Scientist: The target is a pentatricopeptide repeat-containing protein from rosids, possibly a single domain of it: MSDKNVLTWTAMVTGLAIHGRGKEAIRLLDLMRVCDVKPNAVTFSSLFSACCHAGLVEEGLGLFDNMKSKWDLEPNIQHYGCIVDLLGRAGHLNEAYEFIMGMPVKPDAILWRSLLSACNVHEDVVMVRRWGRSSSSYSQS

The starting design is an 81-residue minibinder: MSNKDLETLKKIMKLFLDSLKEDPEEIKKAFESIEELKKQLKSLMDFYKRAIKESKLSEDDIRRYERFHAKFKSEIKEILN

Computed backbone of the complex, before any changes:
């Protein structure tokens, strides 16, 4: 019952995640709890991906904090990478740094590549959106 | 970018540099090529330098951040050749 059900629920979470429907993906977690279906590590990986695509920073951090306390799941390196990506894309660099420094495991190369990529993507978005502020030049100098 | 964000970016870059020094081959594996890694690091260094200019910093802070930029660039070149 629970194994087959968790796979189905996780597939629905993943489907919502890839379509940028992060708040709906988080609501599925609530329904999983009501239906007495325990999420697993893959479920949370999908939820964090959904948060990343939708920019749901506070929601993602809350879910991460609850993994152990509410669901008795120890976050793995992939979960930490998702949160770092979420924070980096949002431009929350100080929070990303503190999060990395608090990790019980050593950051791997894939985590660093994700952070660098997210910082570069965030900078591009910020620079485009601030064009009207004091636009000195579109072409850089 | 706030002064706090710039200081944090410097700390992140330092952690990356330390990881690269410890095990450069492990870091290289995460990228499609050494050329991709160099390109991303150049973009990051350019962003860092632009952030220094756009921040409201004291002259002492500007010198401190620019010293780090120069050191980071030099050490990356040494490691990645």
């Amino acid at each position: 019952m629970s194994d087959k059900n968790v796979l189905t629920w996780t597939a629905m979470v993943t489907g919502l995640a890839i379509h940028g429907r992060g708040k709906e993906a988080i609501r599925l977690l609530d329904l999983m709890r009501v239906c007495d279906v325990k999420p697993n590590a893959v479920t949370f990986s999908s939820l964090f991906s959904a948060c990343c695509h939708a920019g749901l920073v506070e929601e993602g951090l809350g879910l991460f904090d609850n993994m152990k306390s509410k669901w008795d799941l120890e976050p793995n390196i992939q979960h930490y990478g998702c949160i770092v990506d979420l924070l980096g894309r949002a431009g929350h660099l100080n929070e990303a740094y503190e999060f990395i420094m608090g990790m019980p495991v050593k950051p791997d190369a894939i985590l660093w590549r994700s952070l660098l990529s997210a910082c570069n993507v965030h900078e591009d978005v910020v620079m485009v959106r601030r064009w009207g502020r004091s636009s000195s030049s579109y072409s850089q100098s | 970018m706030s002064n706090k964000d710039l200081e944090t970016l410097k700390k992140i870059m330092k952690l990356f540099l330390d990881s690269l020094k410890e095990d450069p081959e492990e870091i290289k594996k995460a990228f499609e090529s050494i050329e991709e890694l160099k390109k991303q690091l150049k973009s990051l260094m350019d962003f860092y330098k632009r952030a220094i200019k756009e921040s409201k910093l004291s002259e002492d802070d500007i010198r401190r951040y620019e010293r780090f930029h120069a050191k980071f660039k030099s050490e990356i070149k040494e490691i990645l050749n």

How does it sit?

Colleague: These structures and binding outcomes are all computed, and no experiment supports them. Residues we number above 90 are the target's, and the rest are the binder's. Helix 1 lays I12, L15 and F16 across a hydrophobic patch formed by Y97, M101, W112, L115 and L116. Helix 2 and the following loop meet A109 and R113, while helix 3 runs from L116 toward E123 and M127.

Scientist: The first candidate has M1F and A30W. What do they replace, and how does it fare?

Colleague: M1 grazes L93, while A30 nestles against A109, I110 and R113, with a backbone hydrogen bond to R113. Predicted affinity decreases sharply, and no reliable binding mode emerges. Tryptophan may be too large for so close an approach, though M1F could contribute.

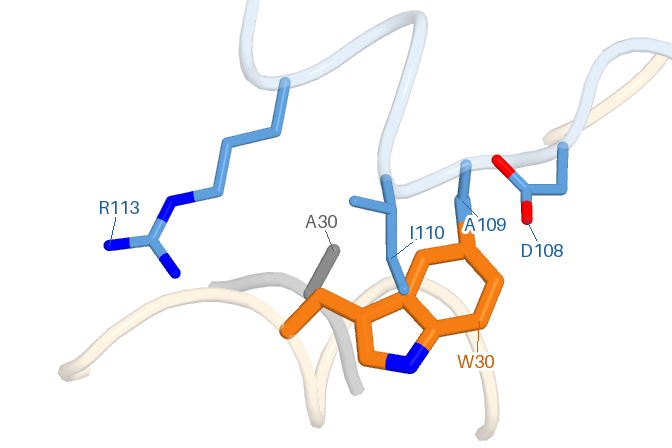
A30W near the target's A109, I110 and R113, with the old side chain gray, the new one orange and target residues blue. Dashes in these pictures mark polar contacts in a single prediction; the discussion ignores those that don't recur across predictions.

Scientist: What about L15E with I27L?

Colleague: L15 lies against Y97, M101 and W112, and I27 against A109. The prediction is essentially level. E15 keeps only W112, L27 stays on A109, and the binder shifts, bringing I12 onto W112 and L116. Those gains may offset the lost contacts. The starting sequence remains the working design.

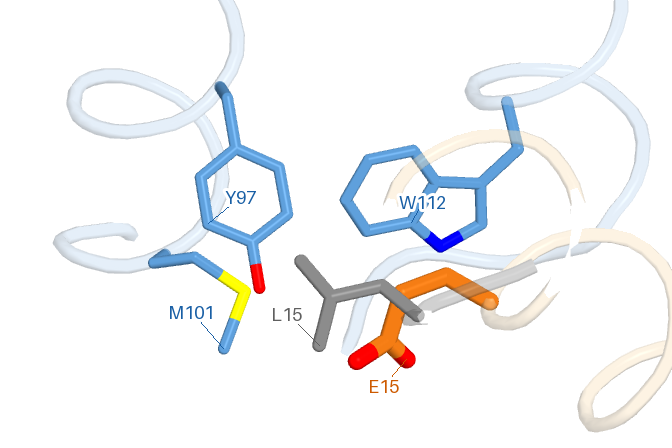
L15E with the target's Y97, M101 and W112.

Scientist: And K11Y alone?

Colleague: K11 rests on Y97. This candidate comes out behind in the prediction, with its placement uncertain. A flexible lysine can drape along an aromatic ring in a way that a rigid tyrosine perhaps cannot.

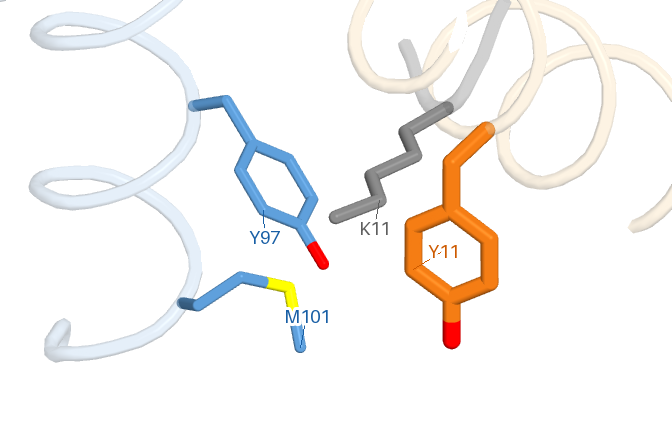
K11Y beside the target's Y97 and M101.

Scientist: Suppose we take F16L and F31V.

Colleague: F16 contacts W112 and L116, and F31 contacts R113 and L116. Predicted affinity decreases, and the binder finds no dependable position. Both replacements remove rings around L116, probably leaving it poorly covered, but this pair cannot separate their effects.

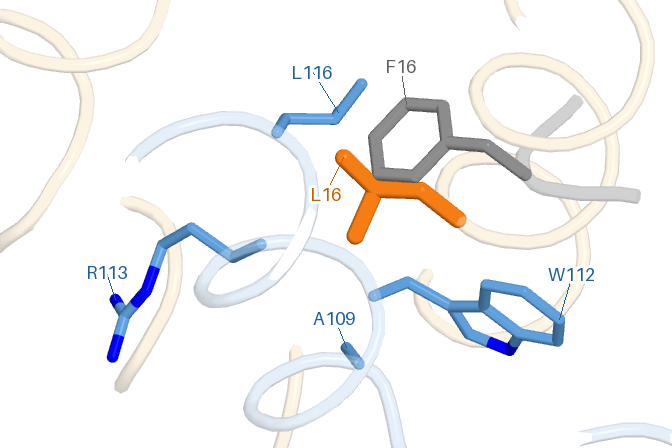
F16L near the target's W112, R113 and L116.

Scientist: Then how does F31V do by itself?

Colleague: With just the ring against R113 and L116 replaced, the candidate comes out behind in the prediction, again without a trustworthy pose. So this replacement is enough to hurt. Valine is likely too short to reach across both side chains.

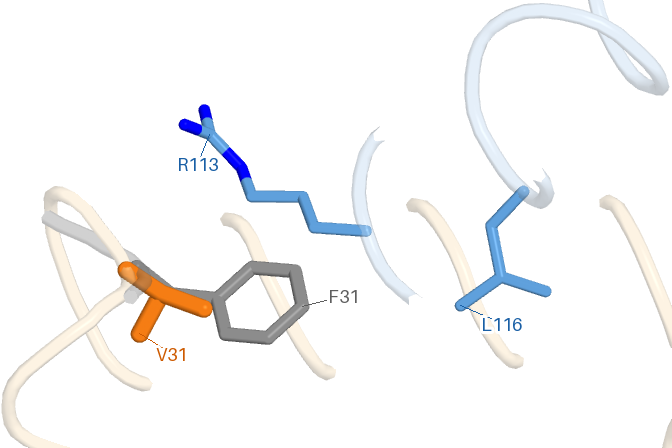
F31V with the target's R113 and L116.

Scientist: And F31V paired with K4E?

Colleague: That also reverses the charge of a lysine touching N94. Predicted affinity decreases, and the arrangement stays unresolved. F31V could account for that alone, and K4E brings no rescue.

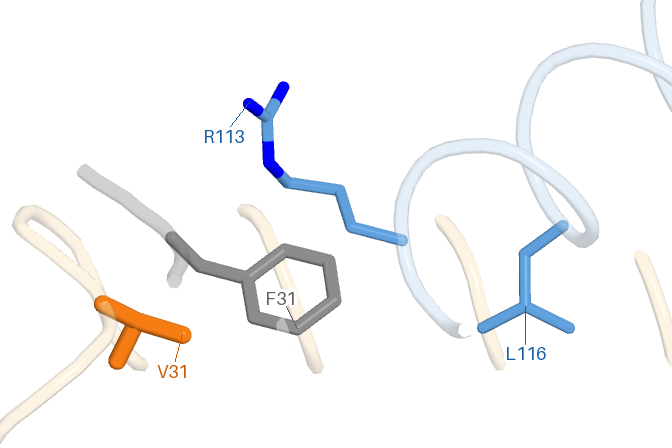
F31V, laid onto the earlier design's pose, near the target's R113 and L116.

Scientist: What happens with E26I and S43R?

Colleague: E26 only brushes A109, as S43 does N120. This candidate comes out ahead in the prediction. I26 settles against D108 and A109, while R43 lies along N120 and forms salt bridges with E123 and D124. Elsewhere, L9 and I12 reach C119, and Q40 hydrogen-bonds to N120. A long, positive side chain plausibly suits that acidic patch, though either replacement may help. Both enter the working design.

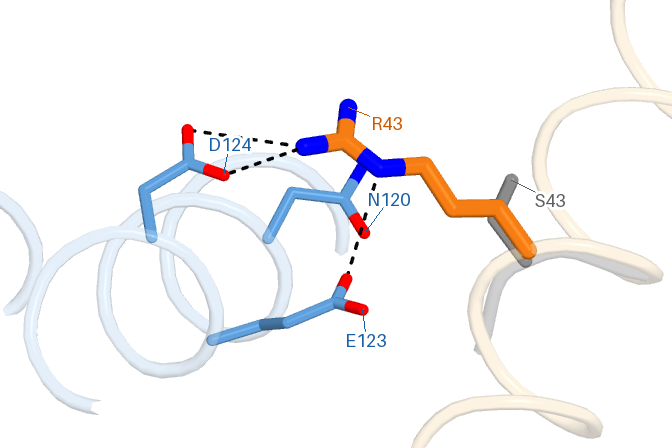
S43R with the target's N120, E123 and D124.

Scientist: From there, what do L15M and R43Y do?

Colleague: L15 still meets Y97, M101 and W112, and R43 holds those salt bridges. Predicted affinity decreases. M15 keeps the same partners, but Y43 retains only N120, and L9 and I12 leave C119. Losing the charge pairing seems the likelier cause.

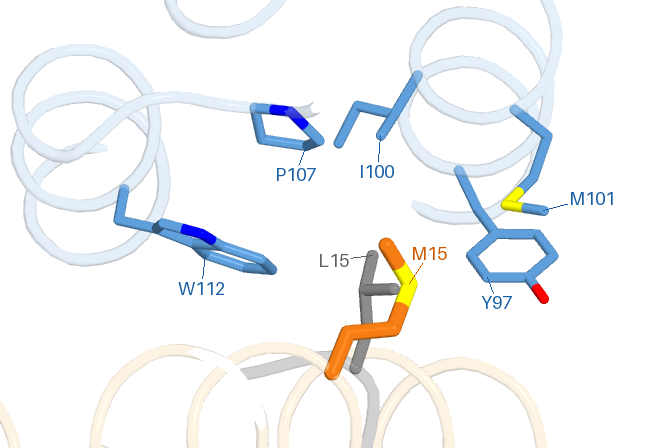
L15M among the target's Y97, M101 and W112.

Scientist: How about R43L with L44Y?

Colleague: R43 engages N120, E123 and D124, and L44 sits against C119. The candidate comes out far behind in the prediction and cannot be placed with confidence. Leucine cannot form salt bridges, and tyrosine may crowd the neighboring surface.

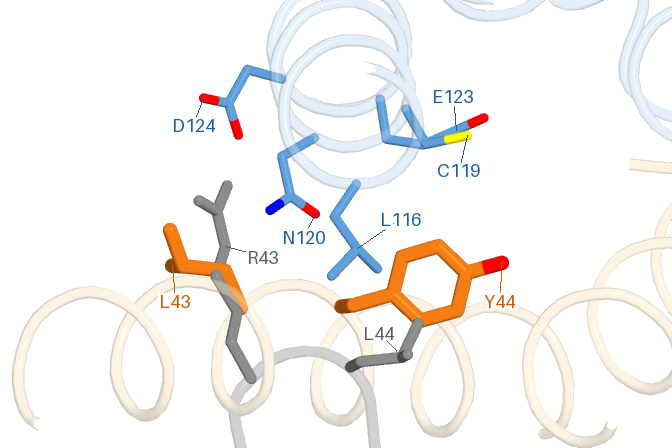
R43L and L44Y near the target's C119, N120, E123 and D124.

Scientist: What does D5E change?

Colleague: D5 has no lasting contact with the target. Predicted affinity increases, so the working design takes E5. It just reaches H122 and R129, while I26 loses D108. The longer acid may feel the attraction of R129, but such faint contacts explain little.

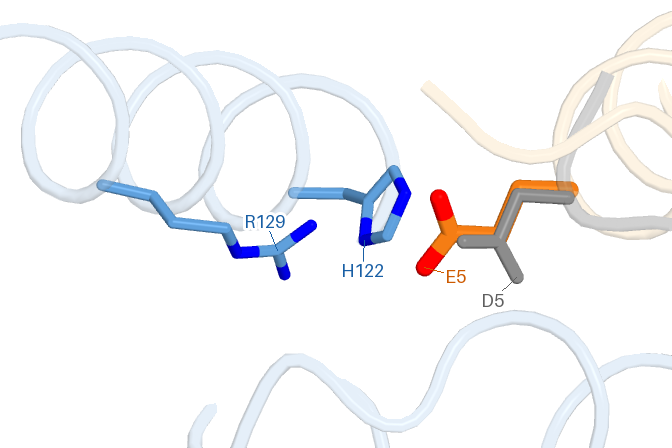
D5E with the target's H122 and R129.

Scientist: Consider I27W and L44W.

Colleague: I27 now rests on W112, and L44 on L116 and C119. This pair comes out well behind in the prediction. W27 makes no consistent contact, W44 keeps both partners, and F16 loses L116. The large rings may disturb the fit of nearby side chains.

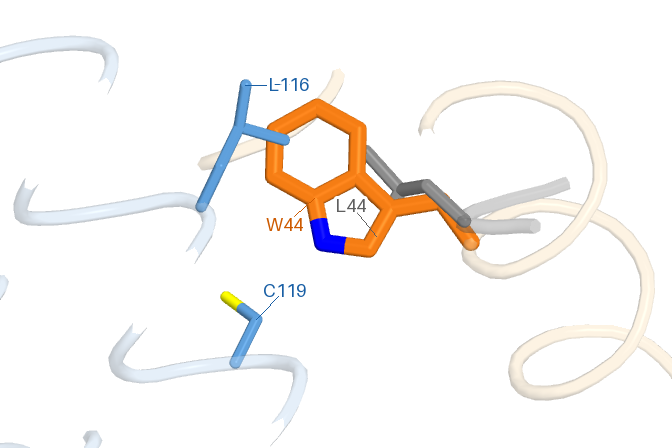
L44W beside the target's L116 and C119.

Scientist: And E5V with A30L?

Colleague: E5 skims H122 and R129, while A30 touches A109 and bonds to R113 through its backbone. There is a large decrease in predicted affinity, with no convincing pose. As with tryptophan, bulk at position 30 may hold the helix away, although the acid at position 5 is gone too.

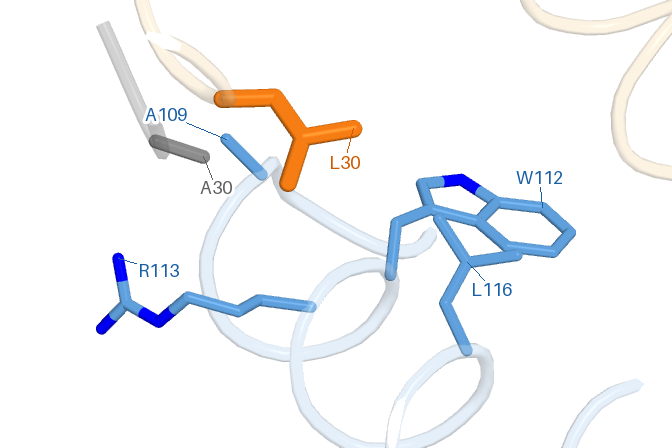
A30L near the target's A109, R113 and L116.

Scientist: Where do I12V and R43S leave us?

Colleague: I12 spans L93, Y97, L115 and C119, and R43 pairs with E123 and D124. The candidate comes out behind in the prediction. V12 no longer reaches C119, and S43 merely grazes N120 and E123. E5 gains a salt bridge to R129, which apparently cannot make up for the shortened side chains.

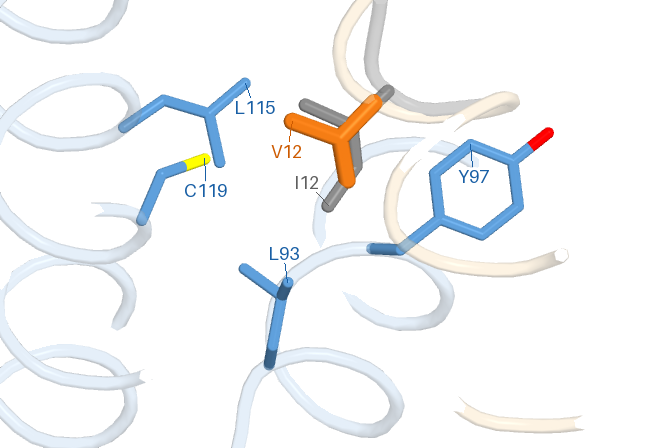
I12V with the target's L93, Y97, L115 and C119.

Scientist: What of A30G and F47Q?

Colleague: A30 still meets A109 and R113, and F47 leans on H122 and E123. Predicted affinity increases, and both replacements are carried forward. G30 gives up A109 but keeps the backbone bond to R113. Q47 touches E123 and hydrogen-bonds to N120 and the backbone of C119, while R43 loses its bridge to E123. An amide probably suits this polar spot better than a ring, though glycine may also ease the fit.

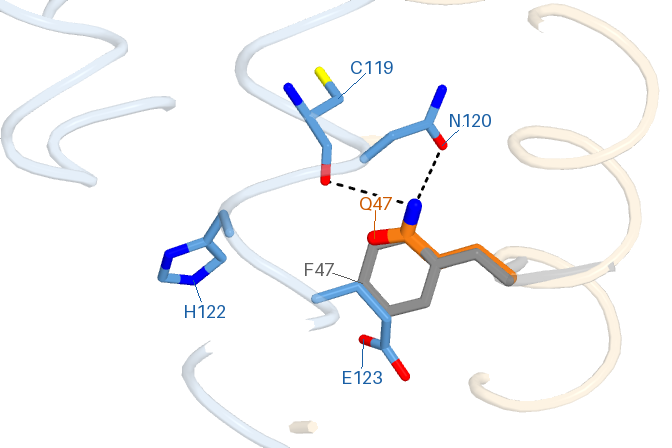
F47Q with the target's C119, N120, H122 and E123.

Scientist: How do Q40T and L44Q compare with that?

Colleague: Q40 hydrogen-bonds to N120 through side chain and backbone, and L44 lightly touches L116, C119 and N120. The candidate comes out far behind in the prediction. T40 contacts L116 instead, Q44 remains marginal, and Q47 loses its bond to C119. The hydrogen-bond network seems to unravel, and glutamine may sit poorly beside the nonpolar L116.

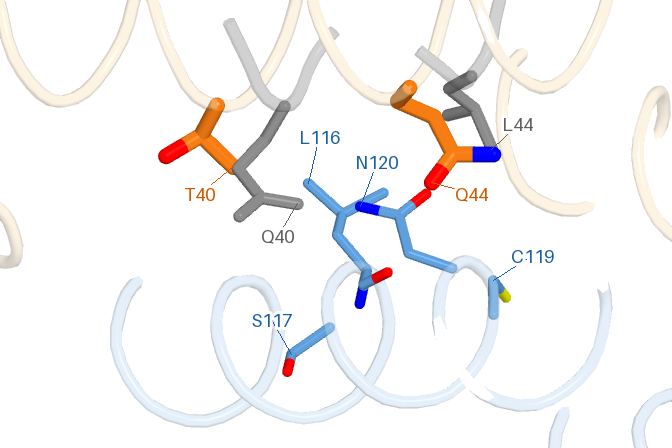
L44Q and Q40T near the target's L116, C119 and N120.

Scientist: And T8I together with E54L?

Colleague: T8 touches L93 and hydrogen-bonds to N94, while E54 forms a salt bridge with R130. Predicted affinity decreases. I8 keeps both neighbors without the hydrogen bond, and L54 hardly reaches R130. Each replacement removes a polar interaction, so either could be responsible.

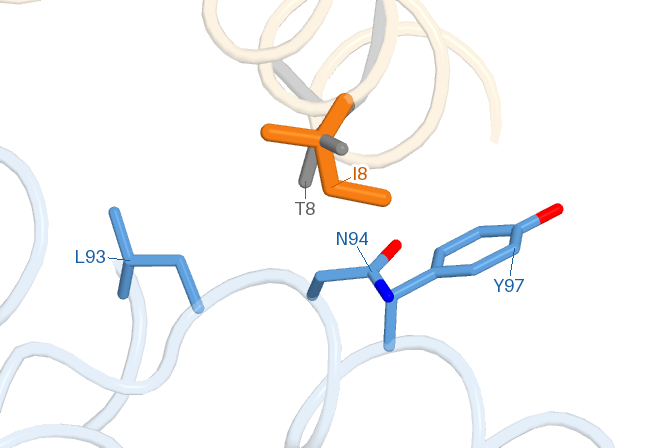
T8I with the target's L93, N94 and Y97.

Scientist: What about K14Q?

Colleague: K14 makes no sustained contact with the target. Predicted affinity is about unchanged. Q14 stays clear too, which probably explains it, and the working design keeps lysine.

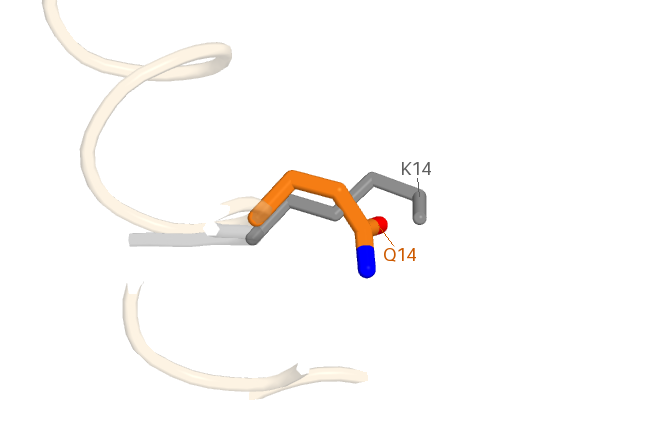
K14Q, with no target residue close enough to be drawn.

Scientist: Take S19A with Q47N.

Colleague: S19 touches and hydrogen-bonds to W112, while Q47 bonds to C119 and N120 and touches E123. This candidate comes out ahead in the prediction and becomes the working design. A19 stays against W112 without the bond, and N47 keeps N120 and E123. Meanwhile F16 gains L115, I27 regains W112, and Q40 meets L116. The smaller side chains may allow closer packing, outweighing the lost hydrogen bonds.

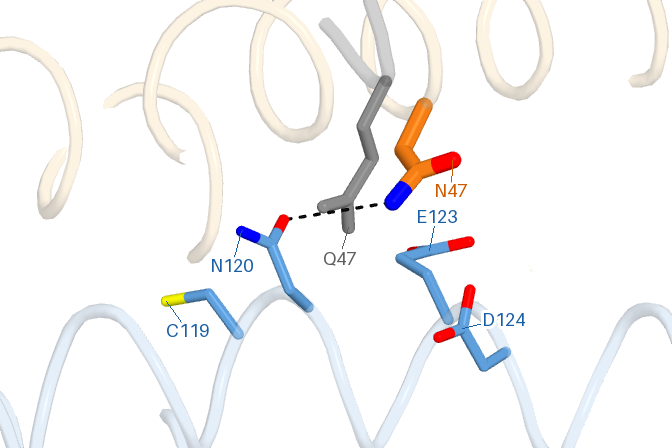
Q47N with the target's C119, N120, E123 and D124.

Scientist: And L15N with R43A?

Colleague: L15 covers Y97, M101 and W112, while R43 lies on N120 and pairs with D124. Predicted affinity decreases steeply. N15 hydrogen-bonds to Y97 and keeps the other neighbors, but A43 loses the salt bridge, and Q40 and L41 leave L116. Since glutamate at position 15 was tolerated in an earlier pair, I suspect the missing arginine, though asparagine may add to the loss.

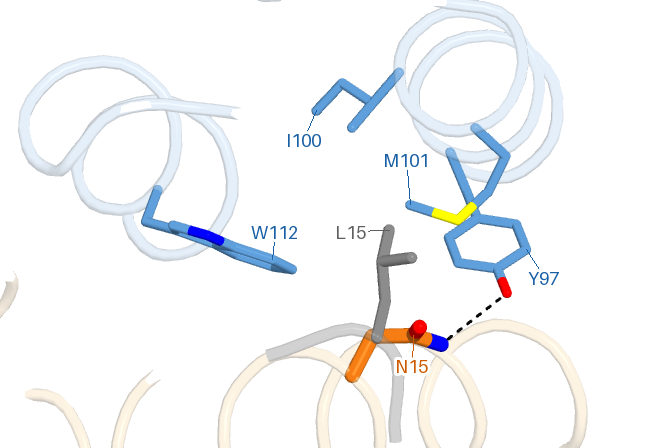
L15N among the target's Y97, M101 and W112.

Scientist: Which design is best overall?

Colleague: The one carrying D5E, S19A, E26I, A30G, S43R and F47N. It comes out far ahead of the start in the prediction, with a confidently modelled interface: MSNKELETLKKIMKLFLDALKEDPEIIKKGFESIEELKKQLKRLMDNYKRAIKESKLSEDDIRRYERFHAKFKSEIKEILN

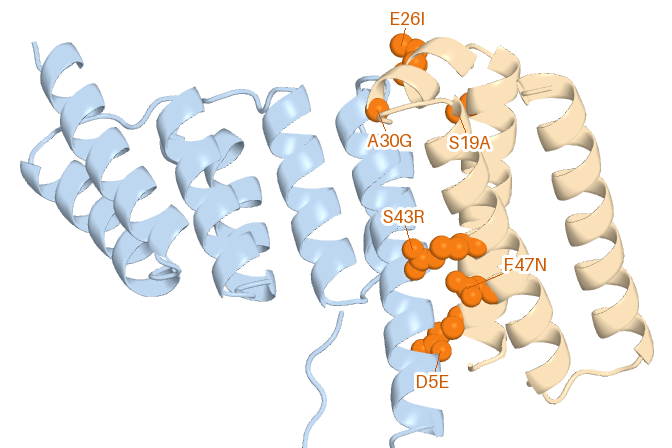
The final complex, with the target pale blue, the binder pale orange and side chains that differ from the start as orange spheres.

Scientist: So what does this target want from a binder?

Colleague: The predictions favor a hydrophobic center, with I12, L15 and F16 covering the surface from Y97 to C119, and F31, L41 and L44 around L116. They favor small residues at positions 19 and 30, beside W112 and R113. Around that center, they favor matched polar partners: T8 for N94, amides at positions 40 and 47 for N120, arginine at 43 for D124, and glutamate at 54 for R130. E22 also pairs with K106, though no candidate probes it.

Single replacements argue for glutamate over aspartate at position 5, and against tyrosine at 11 or valine at 31. The other warnings rest on pairs and are less certain: avoid bulk at position 30, avoid aromatic or polar substitutes for L44, and keep the arginine facing the target's acidic patch.